Side-chain replacements in a minibinder against a Nocardia nova DUF4254 protein

A tryptophan projected from a helix of the target, the DUF4254 domain-containing protein of Nocardia nova, beside small nonpolar residues and a scattering of charges. A 64-residue minibinder laid two helices across this surface. All structures and binding changes described here were computed, not measured.

Target sequence: MFQSDSYLSDEALPWVVREPESGQLPTAVQLLSVFQGNRFRDHELYRSAWAFVLLHRSRIETADSALVAEIDQRRLELIEEINEWSAQVHPLAHITLRIGALGTAVDRLARAWVEANHGLANVDAGTSASRRRWLRLAELVGGYNDLVQQSLGAARQWPTLAS

Starting binder: MSKKKKKKKIKRLKRAFRVFKQYYKDAYDYIKKNGDPDEESIKILKRLPKILEFIKEEIKEVED

Modelled complex:
Amino acid sequence: MFQSDSYLSDEALPWVVREPESGQLPTAVQLLSVFQGNRFRDHELYRSAWAFVLLHRSRIETADSALVAEIDQRRLELIEEINEWSAQVHPLAHITLRIGALGTAVDRLARAWVEANHGLANVDAGTSASRRRWLRLAELVGGYNDLVQQSLGAARQWPTLAS
Amino acid sequence: MSKKKKKKKIKRLKRAFRVFKQYYKDAYDYIKKNGDPDEESIKILKRLPKILEFIKEEIKEVED
Repeated sequence: MFQSDSYLSDEALPWVVREPESGQLPTAVQLLSVFQGNRFRDHELYRSAWAFVLLHRSRIETADSALVAEIDQRRLELIEEINEWSAQVHPLAHITLRIGALGTAVDRLARAWVEANHGLANVDAGTSASRRRWLRLAELVGGYNDLVQQSLGAARQWPTLAS
Repeated sequence: MSKKKKKKKIKRLKRAFRVFKQYYKDAYDYIKKNGDPDEESIKILKRLPKILEFIKEEIKEVED
């Protein structure tokens, strides 16, 4: 379920996922914290990241092909929402990245997170499979950092757009 | 795997290593300050040193 708010006050939550630095995309650490279920300051990518986690949890747990299709349609809608949001709020990321690249990266990160963590109860029995799932997540984290670096490079080249 | 693809994979794995290391530090510091997290969070944090080891081994394997 979600992190319990009744257990922690705002003063007791020093690692509530903070807003990204002005004009920047969330860091990979921020996204991993959202995937884990930590509370977060309101941000389009944090909301979408958590939505992807919930969708991927549901997807891995069902055998109903109609439900899988509905989940996959909602994932595509989230990717489009991220693209529209980035065009309005992060124009440098929108200019420098392929259309849909950001949303796809967050979707794939959430899937890899869920898959790596879904096997926690069986982690000792499937060490090789656990290694493959975590390495897949690690590679995707590195790829997301490539996207962040692309957006930062564009901001330095076009400082008036970064405002 | 081509030399160019190996270099890109190693770069991504090194970046991921730093991300997981920072993630571990932040989560661990929070838990120390504020008390026990739920059981699933503890399981993830106990496994982070092993995840870092997997990344190191994979980098070495790709370099070979």

Each variant was compared with the parent sequence, the best design up to that point. Replacements always refer to the binder.

The first variant was R47L+E57F. In the binder's second helix, Arg47 had packed on the target's Leu120 and hydrogen-bonded to its backbone, while Glu57 had grazed the target's Arg131. With both replacements in place, the binder was predicted to underperform the parent sequence by a wide margin. It could not be placed on the target with confidence, so the loss of these polar side chains is only a tentative explanation.

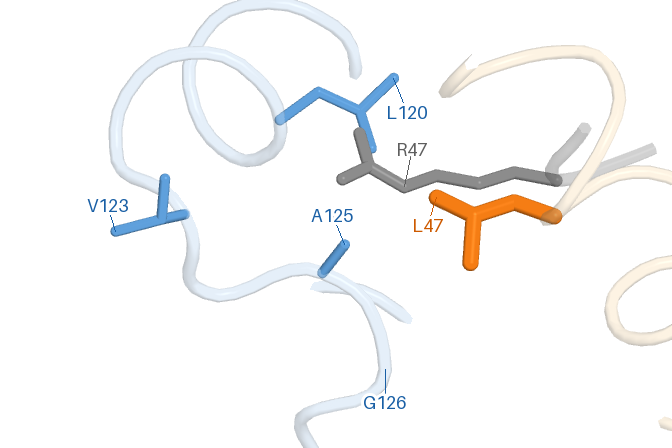
R47L near the target's Leu120 and Val123, with the old side chain gray, the new one orange and target residues blue. Only one of the repeated predictions is pictured each time, with dashes for its possible hydrogen bonds; the text goes by what most predictions agree on, which may be fewer bonds.

L13H altered a first-helix leucine that had brushed the target's Ala138 and Glu139. It rendered the binder less sticky in the model. Histidine found no lasting contact, and the binder's Arg12 slipped off the target's Gly143. A polar ring may have suited this spot less well than leucine.

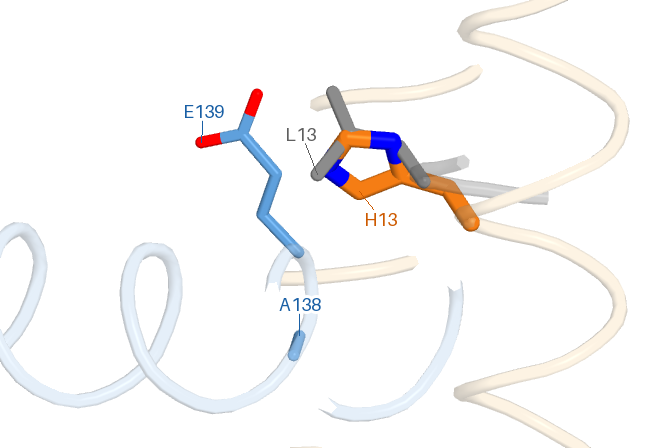
L13H beside the target's Ala138 and Glu139.

In K9R+K43E, Lys9 had packed against the target's Glu139 and formed a salt bridge with it, whereas Lys43 had no stable contact. Predicted binding improved, and this became the parent sequence. Arg9 kept the same interactions, Glu43 stayed clear of the target, and some packing elsewhere was lost, so the contacts did not explain the gain.

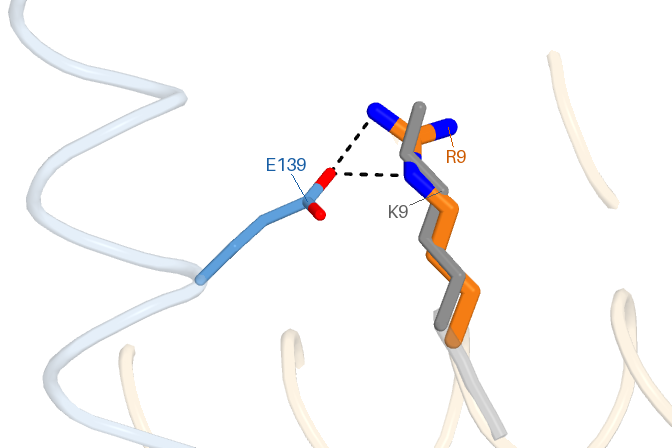
K9R beside the target's Glu139.

Y23W changed a first-helix tyrosine that had rested on the target's Val29, Leu32 and Trp113 and hydrogen-bonded to Gln36. The binder appeared to bind more tightly in the model, and Trp23 was carried forward. It kept that packing, extended it to the target's Trp15 and Gln36, and hydrogen-bonded to Ser33 instead. The larger indole ring probably covered this patch more fully while still offering a hydrogen-bond donor.

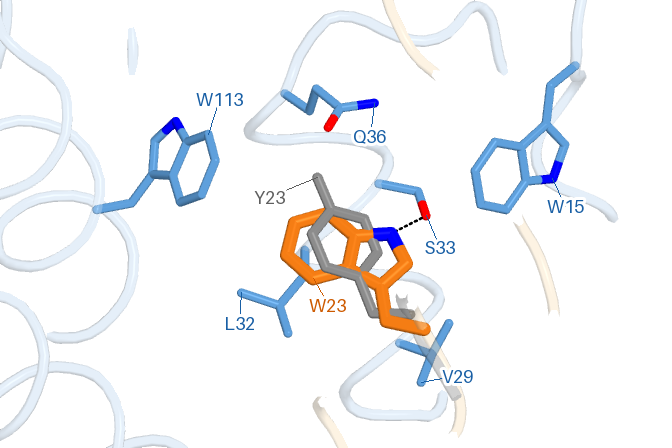
Y23W among the target's Trp15, Val29, Leu32, Ser33, Gln36 and Trp113.

V19T affected a first-helix valine seated on the target's Ala28 and Val141. The variant was predicted to underperform the parent sequence. Threonine, similar in shape, kept the packing and added a hydrogen bond to the target's Asn145. That bond may not have repaid the cost of removing water from a hydroxyl in nonpolar surroundings.

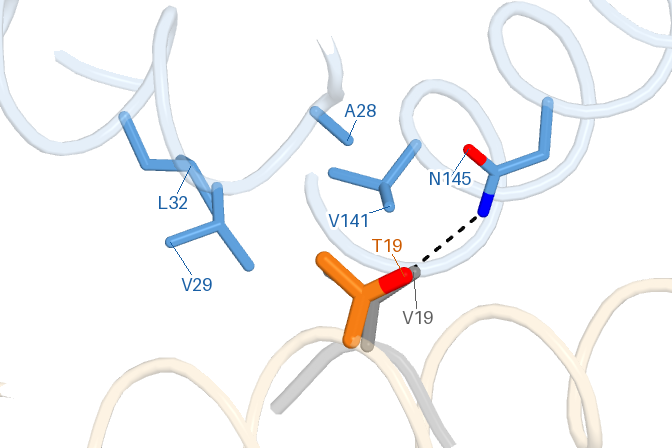
V19T near the target's Ala28, Val141 and Asn145.

V19T+K50M combined the same replacement with one at Lys50, a second-helix residue without a regular target partner. The pair made the modelled binder less sticky. Thr19 again reached the target's Asn145, and Met50 only skimmed Gly126, Ser130 and Trp134. The binder's Trp23 lost its bond to the target's Ser33 but gained one to Gln36. Methionine evidently did not offset the threonine.

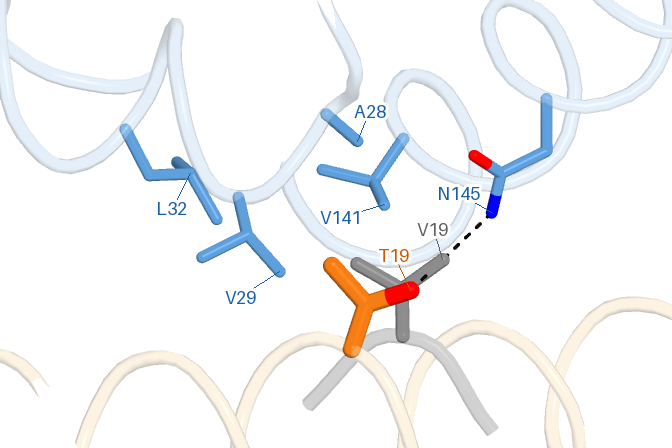
V19T, from V19T+K50M, near the target's Ala28, Val29, Val141 and Asn145.

Next came R15S+K50M+I51V. Arg15 had formed a salt bridge with the target's Asp146, Lys50 had no settled contact, and Ile51 had packed on the target's Trp134. Computed binding improved, and all three replacements entered the parent sequence. Ser15 hydrogen-bonded to the target's Asn145, while the binder's Lys11 took up a salt bridge with Asp146. Val51 stayed on Trp134, with Met50 lightly touching it. Gaining a polar partner while keeping the acid paired may have helped, though no single replacement could be credited.

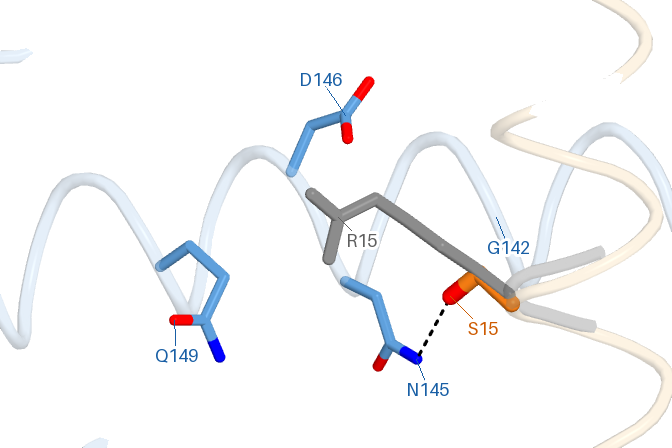
R15S near the target's Asn145 and Asp146.

In K11R+A16G+E53K, Lys11 had paired with the target's Asp146, Ala16 had packed on its Ala138 and Val141, and Glu53 had no persistent contact. The binder was expected to bind about as tightly as before, so the parent sequence stood. Arg11 preserved the salt bridge, Gly16 made only glancing contact, and Lys53 remained unengaged. New packing by the binder's Phe20 and Ile55 may have offset the missing methyl group.

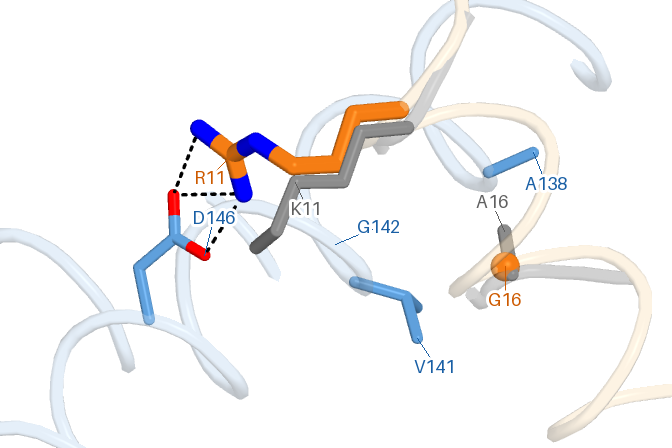
A16G and K11R near the target's Ala138, Val141, Gly142 and Asp146.

V19T+E40V+V62L involved the valine on the target's Ala28 and Val141, a glutamate that had grazed its Gln36 and Arg57, and a valine with no steady partner. This variant roughly matched the parent sequence in predicted binding and was not kept. Thr19 bonded to the target's Asn145, Val40 packed on Gln36, and Leu62 stayed unengaged. The other replacements or the changed parent sequence may have masked threonine's earlier cost.

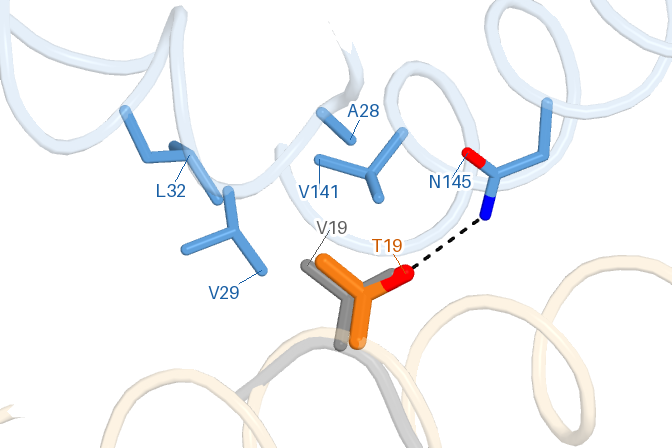
V19T, from V19T+E40V+V62L, near the target's Ala28, Val141 and Asn145.

K11R alone changed the lysine paired with the target's Asp146. It left the modelled binder no more or less sticky. Arginine made the same salt bridge, suggesting that either positive side chain would serve.

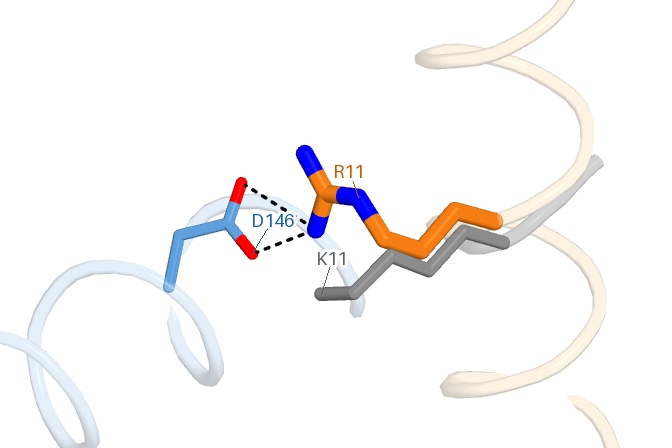
K11R beside the target's Asp146.

In A16G+F54E, Ala16 had sat on the target's Ala138 and Val141, and Phe54 had spanned its Arg131, Trp134 and Leu135. Predicted binding held about level. Gly16 loosened its contacts, and Glu54 packed only on Arg131. A negative charge near that arginine may have made up for the lost ring, as may the binder's Phe20 reaching the target's Trp134.

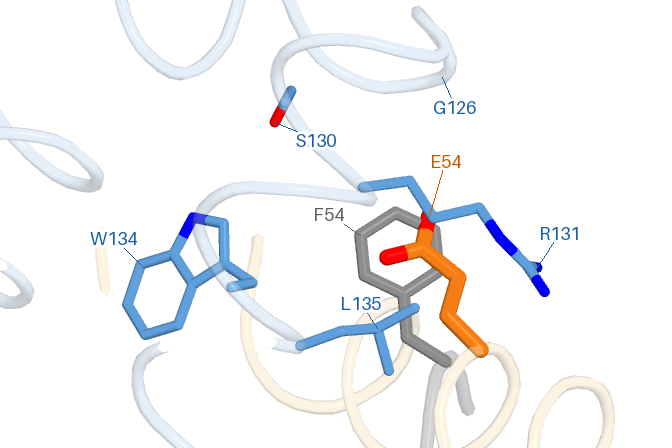
F54E near the target's Arg131, Trp134 and Leu135.

L13F+F20L+W23Y altered the first helix. Leu13 had brushed the target's Leu135, Ala138 and Glu139, Phe20 had packed on its Leu32, Leu137 and Ala138, and Trp23 had covered the patch around its Ser33. The binder appeared to bind less tightly in the model. Phe13 gained packing on Ala138 and Glu139, but Leu20 barely reached Leu32, and Tyr23 traded Val29 and Ser33 for Trp113, with a bond to Gln36. Shrinking both central side chains probably hurt, although only position 23 had been tested alone.

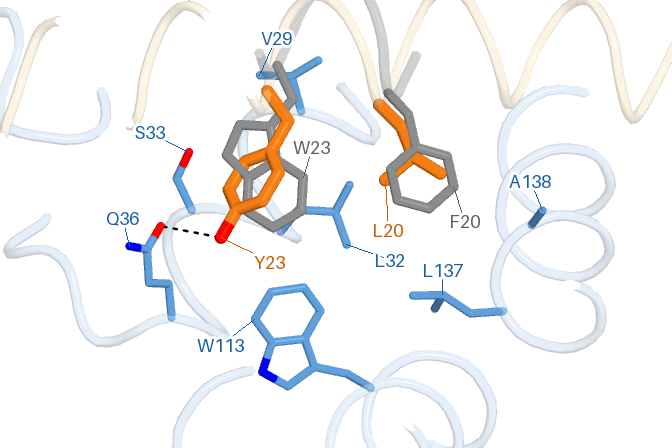
W23Y and F20L near the target's Leu32, Gln36, Trp113, Leu137 and Ala138.

K11R+F54E changed the lysine on the target's Asp146 and the phenylalanine across its Arg131, Trp134 and Leu135. The variant was computed to perform about as well as the parent sequence. Arg11 kept the salt bridge and Glu54 again lay against Arg131 alone, further suggesting that the ring was dispensable.

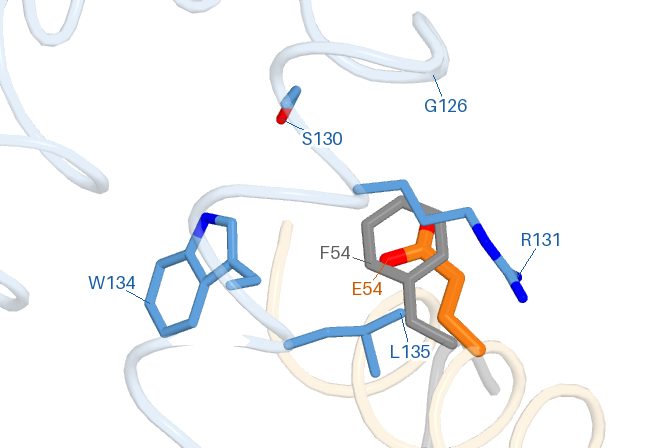
F54E, from K11R+F54E, near the target's Arg131, Trp134 and Leu135.

L48A shortened a second-helix leucine with no consistent target contact. The binder's predicted stickiness was essentially unchanged. Alanine made no contact either, so the position probably contributed little to the interface.

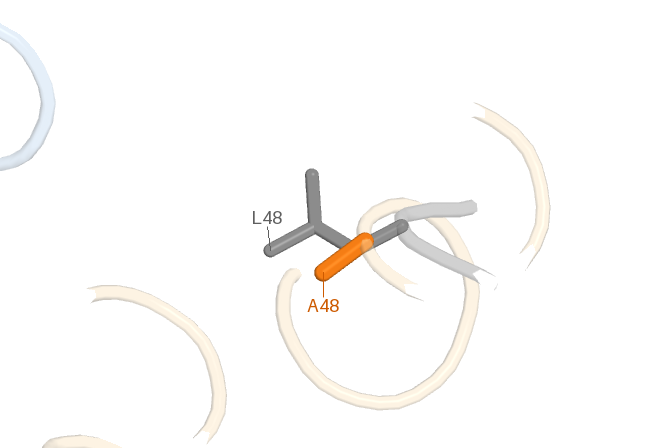
L48A, with no target residue close enough to be drawn.

In S15T+I55W, Ser15 had hydrogen-bonded to the target's Asn145, and Ile55 had packed on its Ala138. Predicted binding worsened sharply. Thr15 touched Asn145 without the bond, while Trp55 packed on the target's Trp134 and Ala138. The binder's Phe20 shifted off Ala138, and its Lys11 lost the salt bridge to Asp146. The bulky indole may have crowded the interface, but the threonine could share the blame.

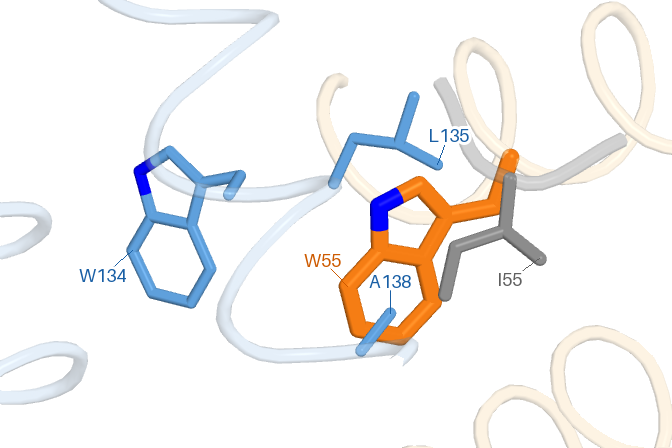
I55W near the target's Trp134, Leu135 and Ala138.

K11R+E40V changed the lysine paired with the target's Asp146 and the glutamate skimming its Gln36 and Arg57. The binder appeared to bind about as tightly in the model. Arg11 retained the salt bridge, and Val40 packed on Gln36, apparently too small an addition to matter.

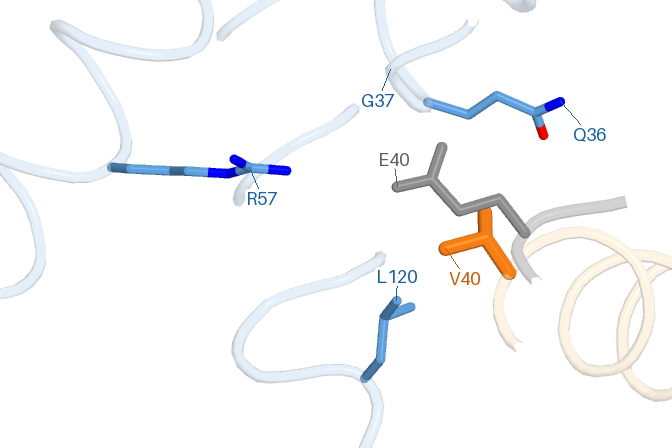
E40V near the target's Gln36 and Arg57.

The best design overall carried K9R+R15S+Y23W+K43E+K50M+I51V. It was predicted to bind far better than the starting binder, with a confidently modelled interface.

Final binder: MSKKKKKKRIKRLKSAFRVFKQWYKDAYDYIKKNGDPDEESIEILKRLPMVLEFIKEEIKEVED

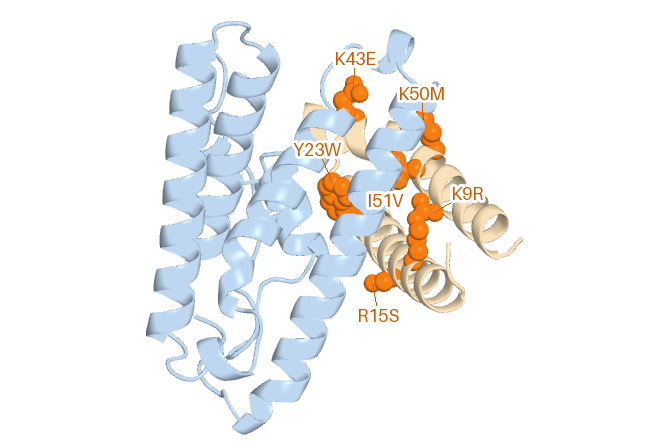
The final complex, with the target pale blue, the binder pale orange and side chains that differ from the start as orange spheres.

For this target, the predictions favored a nonpolar center on the binder's first helix: tryptophan at position 23 against the target's Val29, Leu32, Ser33 and Gln36, phenylalanine at 20 on Leu32, Leu137 and Ala138, and valine at 19 on Ala28 and Val141. In the best design, positive side chains at binder positions 9, 11 and 12 met the target's Glu139 and Asp146, Ser15 bonded to its Asn145, and Tyr30 engaged the loop around its Trp15. On the second helix, aliphatic residues at 51 and 55 covered the target's Trp134 and Ala138, Arg47 bonded to its Asn117, and glutamates at 57, 58 and 61 paired with its Arg131. Binder positions 16, 40, 48 and 54 tolerated the replacements tried.

The predictions argued against histidine at 13 and gave no reason to choose threonine at 19. From combined replacements only, they also discouraged smaller side chains at 20 and 23, tryptophan at 55 with threonine at 15, and nonpolar residues at both 47 and 57.